# Designing a minibinder for a YcfA family protein

The target is a YcfA family protein from Cyanophyceae.

Target sequence: MPKKIRELKLMLLKAGFELIPKRGKGSHAIYQYPGTTIRVNLPGKDGSDAKPYSEKQVKQAIQRAKNES

Starting binder: QHPRIKRKYIRKLRRRKKKDPKLASQYDWAISAIKNLSAMQILDIIVGNPKIMETMSDDVLDLITEYLIEAFLDERKNS

Computed backbone of the complex, before any changes:
Amino acid sequence: MPKKIRELKLMLLKAGFELIPKRGKGSHAIYQYPGTTIRVNLPGKDGSDAKPYSEKQVKQAIQRAKNES
Amino acid sequence: QHPRIKRKYIRKLRRRKKKDPKLASQYDWAISAIKNLSAMQILDIIVGNPKIMETMSDDVLDLITEYLIEAFLDERKNS
């Protein structure tokens, strides 16, 4: 079963990513690992299924964050 | 410590509990967790127990997730 966007957000928070606050536009959320340029854009609503690309992007970003820490 | 954020989400959870009493135990669990545990402890419990995400209602999980995001954001602003 595909992961929900909600689950990917929780994975990012657990790994230490921060949500970058919106500036009043768009429906996407950007998470960044503090002190780095590693960012993840998660389009979609919390209850929707994540696309395979988004799941891959989250996993890769978490791995990159581990390597830089 | 996020007393305003906690009150906001506890109020939302109580309102939703009244609308859907079949889920009362799940809403009560979420309310108790927010009252008694840190945002990180709640996150650790949910991520460490995949059964929770499989069995808990989306309505409850959505509110818990919104709470956690707002709580962690508030910690970053005040640190």

All structures and binding changes here are computed predictions, not lab measurements.

## Around the target's Arg6, Leu10 and Glu18

Q: Binder Leu61 rests against target Arg6, while binder Phe72 grazes target Leu13. Is the L61D/F72M variant a weaker or stronger partner?

A: Much weaker, the prediction suggests, with no reliable bound arrangement. Aspartate could attract arginine, but losing leucine's hydrophobic surface may cost more.

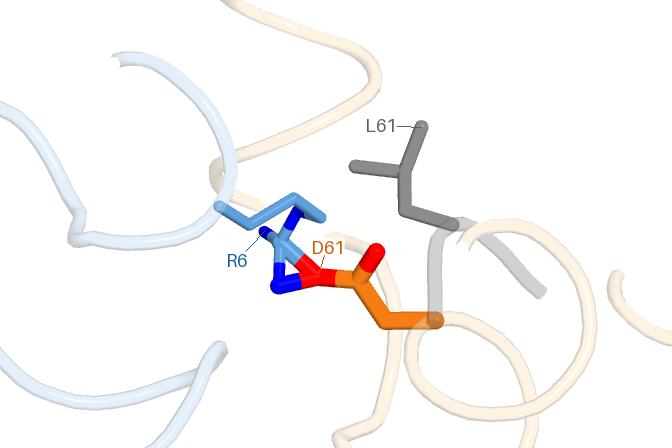
L61D beside target Arg6, with the old side chain gray, the new one orange and target residues blue. Throughout, dashed lines are the polar contacts of just the one model drawn; a bond that most other predictions lack is treated as absent in the text.

Q: Binder Leu43 lies across target Leu10, Leu13 and Lys14, and binder Thr65 meets target Arg6. True or false: L43F/T65F strengthens binding.

A: False; predicted binding gets far weaker, and the binder's placement becomes uncertain. Either new ring might crowd the target's helix.

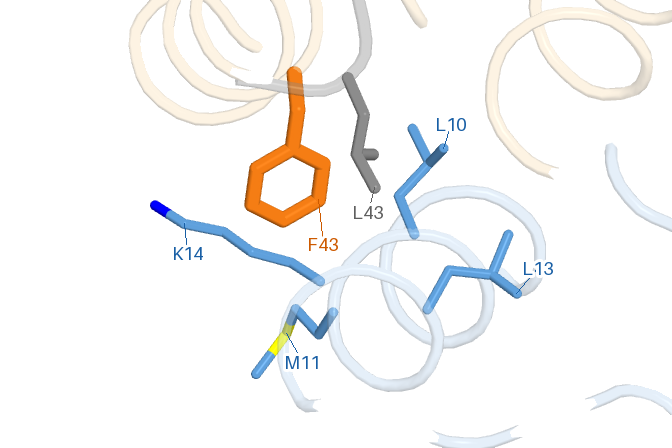
L43F with target Leu10, Met11, Leu13 and Lys14.

Q: Binder Arg76 touches target Glu18 and forms a salt bridge with it. Does R76Q outperform the baseline at binding?

A: Yes, it is predicted to, and it becomes the baseline. Gln76 still touches Glu18 and hydrogen-bonds to the backbone of target Leu19, while binder Thr65 and Leu68 reach target Leu10. A backbone bond may position the helix better than a flexible salt bridge does.

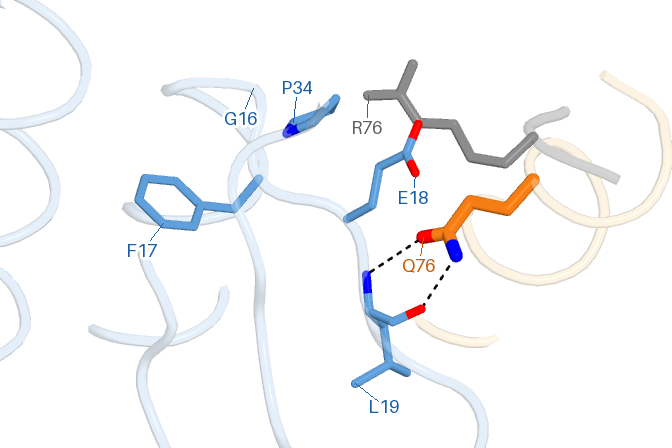
R76Q with target Phe17, Glu18 and Leu19.

## Along the target's helix

Q: Binder Val47 contacts target Leu10 and Lys14, and binder Leu68 shares Leu10. Target Arg6 pairs with binder Asp58 and leans on binder Leu61. Is V47W/D58Q/L61F/L68I an upgrade or a downgrade?

A: A large predicted downgrade, leaving no trustworthy complex. Added aromatic bulk is a suspect, though no single mutation can be blamed.

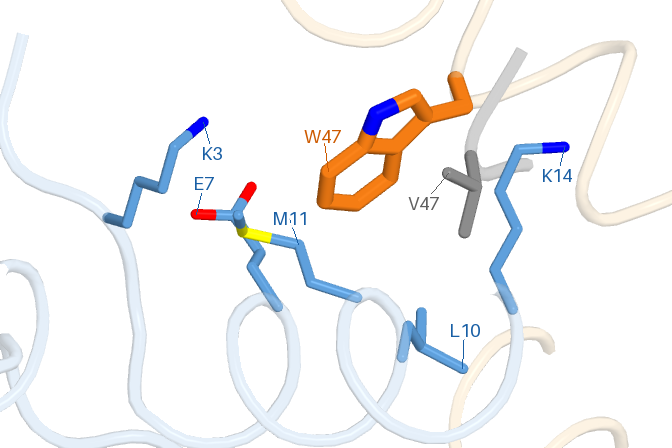
V47W with target Glu7, Leu10, Met11 and Lys14.

Q: Binder Met53 touches target Glu7 and Leu10. Binder Leu61 and Phe72 meet target Arg6 and Leu13, respectively, and binder Leu73 covers target Leu19 and Pro21. What's the likely effect of M53R/L61D/F72I/L73P?

A: A heavy loss in predicted binding, with no dependable contacts to inspect. Two new charges in hydrophobic positions and a proline within a helix could each contribute.

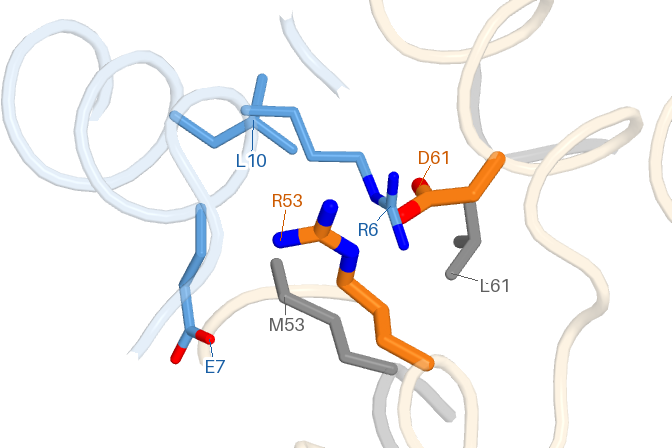
M53R/L61D overlaid on the earlier design's pose, with target Arg6, Glu7 and Leu10.

Q: Binder Asp44 and Asp58 form salt bridges with target Lys14 and Arg6, respectively. Binder Ser25 and Ala33 make no consistent target contact. Does S25A/A33L/D44E/D58G weaken binding?

A: No, it strengthens predicted binding, and all four mutations carry forward. Glu44 and Gly58 only brush those partners, Ala25 and Leu33 remain unengaged, and binder Met53 loses target Leu10. These contacts don't explain the gain, but both salt bridges seem dispensable.

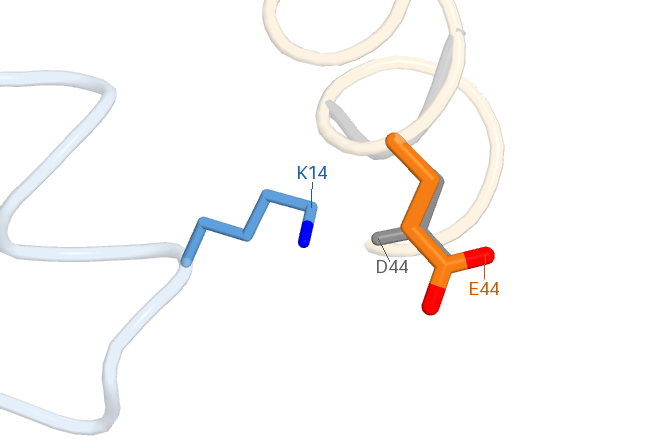
D44E beside target Lys14.

Q: Binder Leu43 spans target Leu10, Leu13 and Lys14, while binder Leu61 supports target Arg6. Is the L43E/L61D variant a weaker or stronger partner?

A: Far weaker in the prediction, which cannot place the binder reliably. Burying a carboxylate where leucine sat probably carries a steep cost in shedding water.

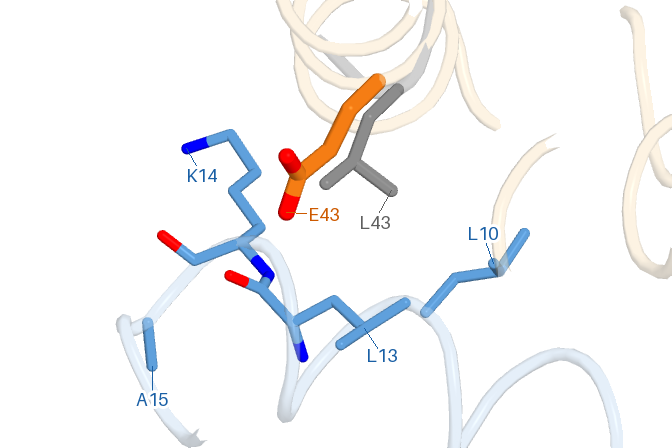
L43E overlaid on the earlier design's pose, with target Leu10, Leu13 and Lys14.

Q: Binder Met53 contacts target Glu7, and binder Phe72 contacts target Leu13. True or false: M53N/F72L strengthens binding.

A: False; modelled binding falls sharply. Both contacts survive, Asn53 hydrogen-bonds to target Arg6, and binder Glu44 pairs with target Lys14. However, binder Leu68 leaves target Leu10 and binder Gln76 loses its backbone bond, which may outweigh those additions.

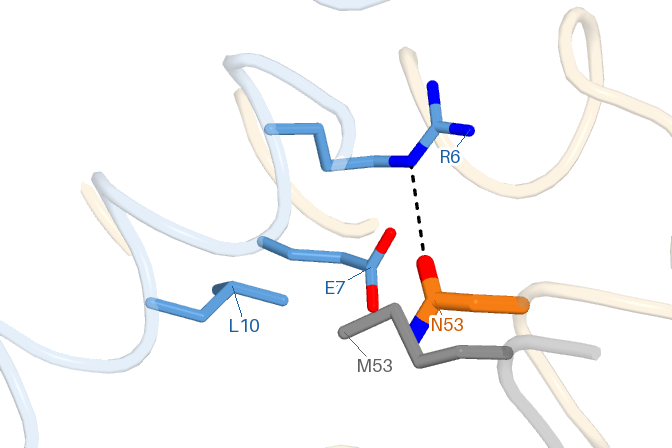
M53N with target Arg6, Glu7 and Leu10.

## The target's Lys9 and nearby leucines

Q: Binder Ile69 lightly touches target Lys9, Leu13, Leu19 and Tyr31. Does I69E outperform the baseline?

A: No, it is predicted to underperform. Glu69 forms a salt bridge with Lys9 and a hydrogen bond with Tyr31, but approaches the negative target Asp46. Binder Met53 and Leu73 gain contacts, while binder Leu68 loses target Leu10. In these surroundings, the new bonds may not repay the cost of accommodating a charge.

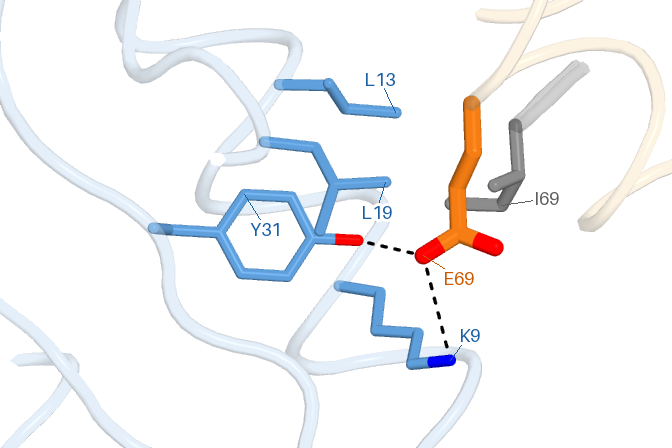
I69E with target Lys9, Leu13, Leu19 and Tyr31.

Q: Binder Val47 nestles against target Leu10 and Lys14. For binding, is V47Y an upgrade or a downgrade?

A: A steep computed downgrade, with no convincing docked structure. Tyrosine's rigid ring is probably too large for this spot.

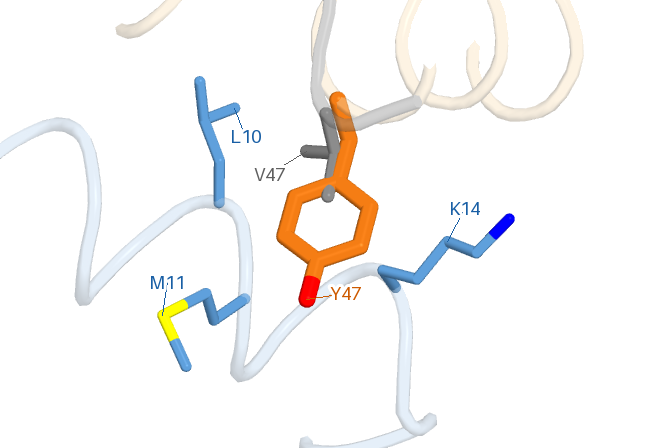
V47Y with target Leu10, Met11 and Lys14.

Q: Binder Leu43 touches target Leu10, Leu13 and Lys14, and binder Leu73 touches target Leu19. What's the likely effect of L43Y/L73A?

A: A large loss in expected binding, and the complex becomes uncertain. Tyrosine may overfill one site, or alanine may underfill the other.

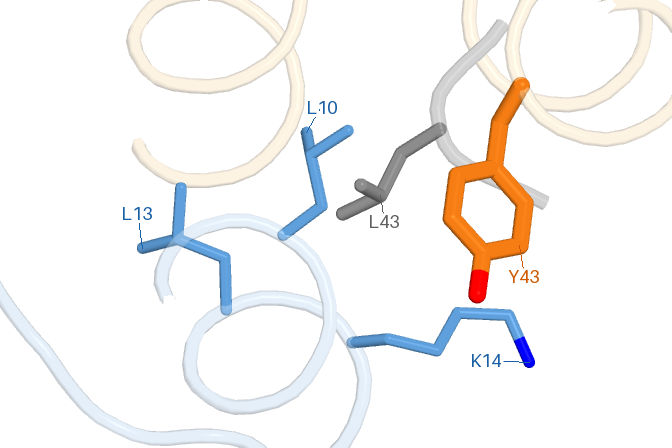
L43Y with target Leu10, Leu13 and Lys14.

Q: Binder Ile69 still skims target Lys9, Leu13, Leu19 and Tyr31, and binder Phe72 rests on that same Leu13. Does I69E/F72N weaken binding?

A: No, predicted binding strengthens, giving a new baseline. Glu69 again bonds to Lys9 and Tyr31 near target Asp46, and also presses against Leu19. Asn72 keeps the Leu13 contact and hydrogen-bonds to the Leu19 backbone. Binder Val47 and Met53 gain contacts, while binder Thr65 and Leu68 lose some.

Since I69E alone fares worse against the same baseline, F72N makes the difference here, perhaps by anchoring the target's loop.

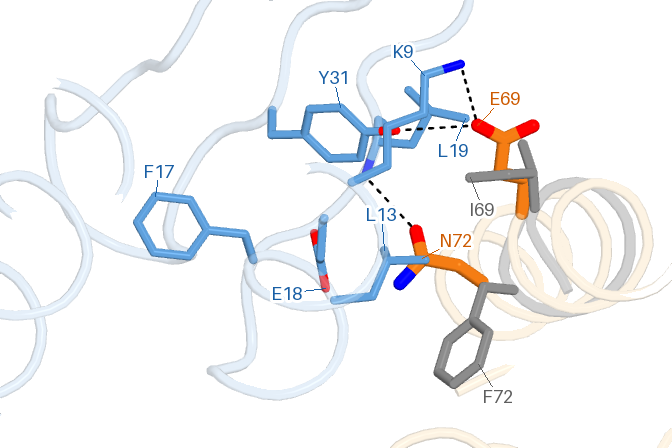
I69E/F72N with target Lys9, Leu13, Leu19 and Tyr31.

## Facing the target's Glu7, Met11 and Lys14

Q: Binder Ile46 grazes target Leu10, and binder Val47 now contacts target Leu10, Met11 and Lys14. Is the I46S/V47M variant a weaker or stronger partner?

A: Much weaker, by prediction. Both positions keep their partners, but neighboring contacts shift: binder Leu43 loses target Lys14, and binder Thr65 trades target Leu10 for Arg6. Serine may loosen the binder's core, or methionine may nudge the interface apart.

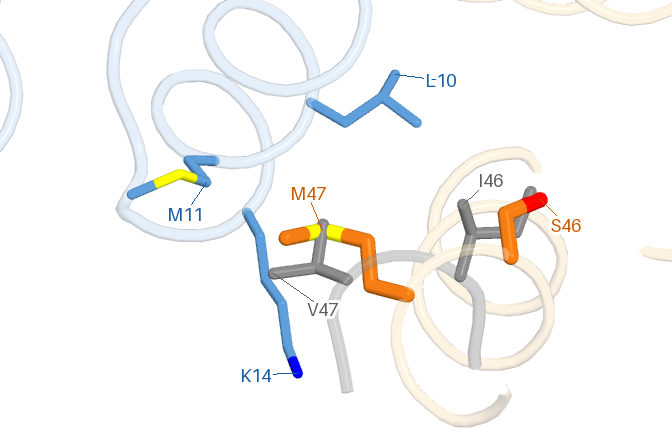
I46S/V47M with target Leu10, Met11 and Lys14.

Q: Binder Val47 covers target Leu10, Met11 and Lys14, while binder Met53 covers target Arg6, Glu7 and Leu10. True or false: V47K/M53H strengthens binding.

A: False; computed binding drops steeply. Lys47 retains Met11 and Lys14, and His53 retains only Glu7. Binder Thr65 also leaves Leu10, so uncovering that hydrophobic residue is a plausible cause.

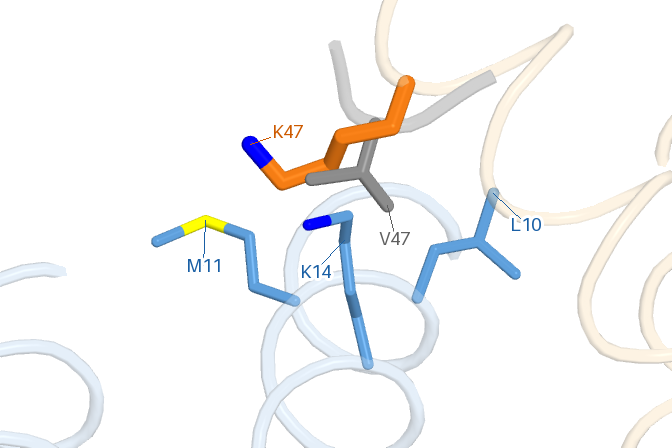
V47K with target Leu10, Met11 and Lys14.

Q: Binder Val47 sits on that same patch, and binder Asn72 engages target Leu13 and the Leu19 backbone. Does V47I/N72A outperform the baseline?

A: No, it is predicted to underperform badly, without a credible binding geometry. Alanine cannot make asparagine's hydrogen bond, though isoleucine's shape may also matter.

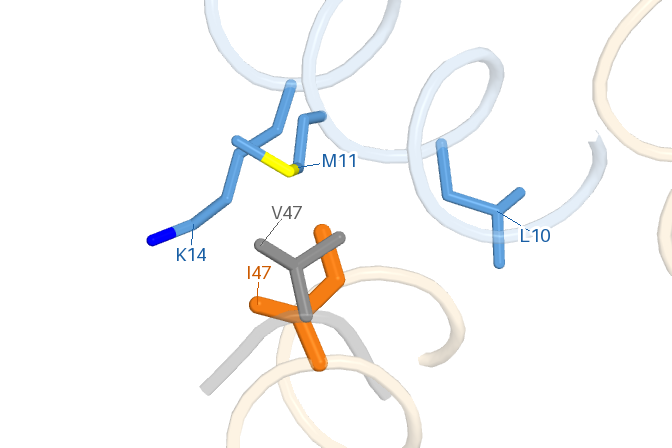
V47I with target Leu10, Met11 and Lys14.

Q: The binder's own Leu13 has no lasting target contact, while its Met53 touches target Arg6, Glu7 and Leu10. Is L13I/M53Q an upgrade or a downgrade?

A: Neither; it is a predicted sideways move, and the baseline stays. Gln53 touches only Glu7, suggesting that methionine's other contacts are not essential.

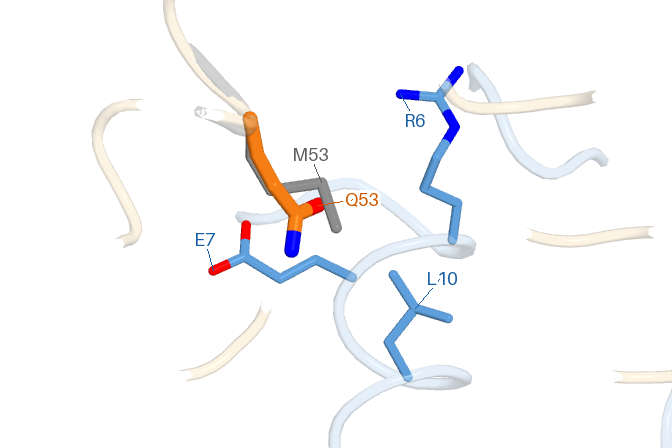
M53Q with target Arg6, Glu7 and Leu10.

Q: Binder Val47 meets target Leu10, Met11 and Lys14, whereas binder Ala71 has no regular target partner. What's the likely effect of V47L/A71V?

A: A gain in predicted binding, so both mutations are kept. Leu47 has the same partners, and Val71 still has none. Leucine may fill the patch better, or valine may help within the binder; the contacts don't settle it.

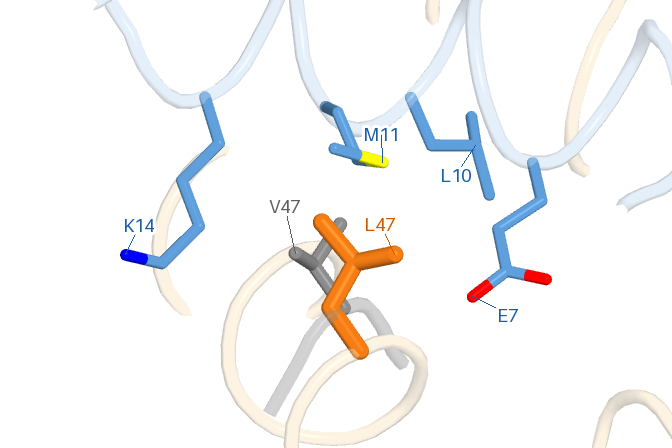
V47L with target Glu7, Leu10, Met11 and Lys14.

## From the target's helix to its Leu19 loop

Q: Binder Glu69 pairs with target Lys9, touches target Leu19 and hydrogen-bonds to target Tyr31. Does E69R weaken binding?

A: Yes, predicted binding weakens greatly. Arg69 keeps only the Leu19 contact. Both polar bonds disappear, and the positive charge probably repels Lys9.

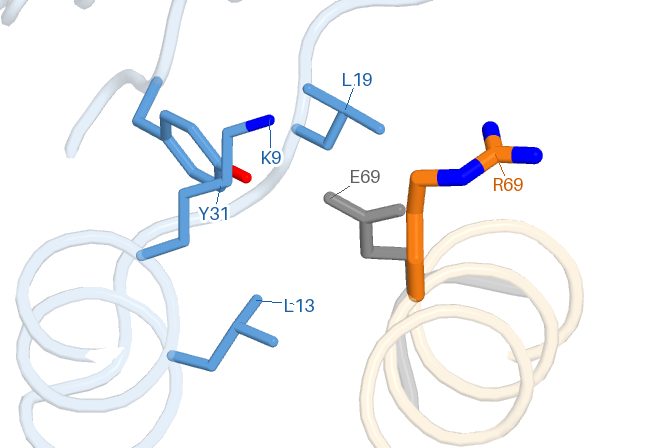
E69R with target Lys9, Leu13, Leu19 and Tyr31.

Q: Binder Leu43 covers target Leu10, Leu13 and Lys14, with binder Thr65 also on Leu10. Binder Leu73 meets target Leu19 and Pro21, and binder Gln76 holds target Glu18 and the Leu19 backbone. Is the L43E/T65I/L73Y/Q76F variant a weaker or stronger partner?

A: Far weaker as modelled, with no reliable placement. Glutamate facing leucines and the removal of glutamine's hydrogen-bonding amide are both plausible causes.

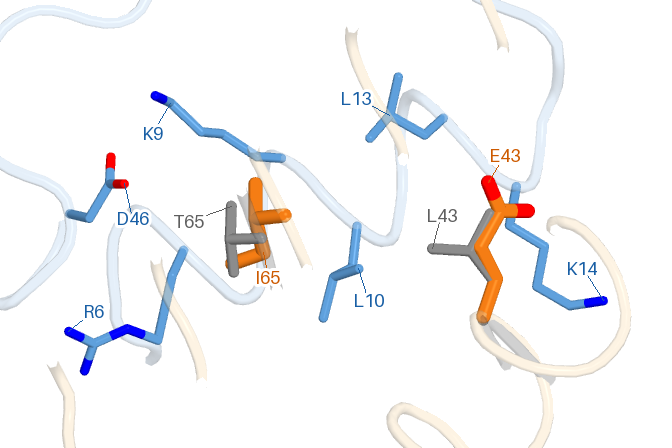
L43E/T65I with target Arg6, Lys9, Leu10, Leu13 and Lys14.

## The whole interface

The best design comes from the V47L/A71V round and is predicted to bind far better than the start. It carries S25A/A33L/D44E/V47L/D58G/I69E/A71V/F72N/R76Q.

Final binder: QHPRIKRKYIRKLRRRKKKDPKLAAQYDWAISLIKNLSAMQILEIILGNPKIMETMSGDVLDLITEYLEEVNLDEQKNS

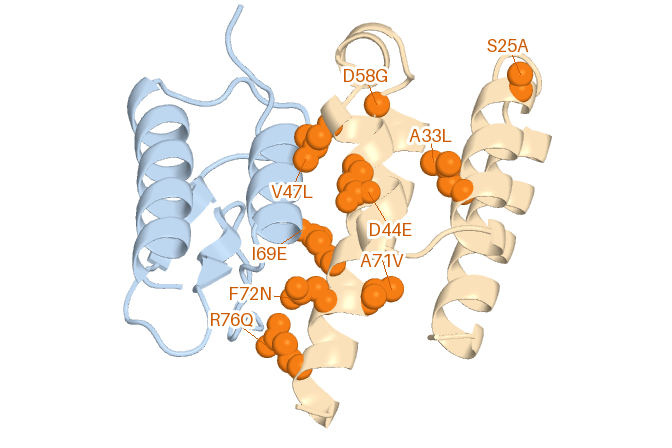
The final complex, with the target pale blue, the binder pale orange and side chains that differ from the start as orange spheres.

Against the target's helix, the predictions favor medium-sized aliphatic side chains. Binder Leu43 and Leu47 cover target Leu10, Met11, Leu13 and Lys14, with the small binder Thr65 alongside. Target Arg6 is met by binder Met53 and Leu61 and a salt bridge from binder Asp62, although glutamine appears tolerable at 53.

Along the target's loop, they favor neutral amides that reach the backbone. Binder Asn72 bonds to target Phe17 and Leu19, and binder Gln76 to Leu19, while binder Leu73 covers target Leu19 and Pro21. Binder Glu69 engages target Lys9 and Tyr31, but is favored only in company with Asn72.

The predictions most directly discourage tyrosine at binder position 47 and arginine at 69. Less certainly, because the evidence comes from combined mutations, they also disfavor acidic or aromatic residues at 43 and 61, lysine or tryptophan at 47, and removing the amides at 72 and 76.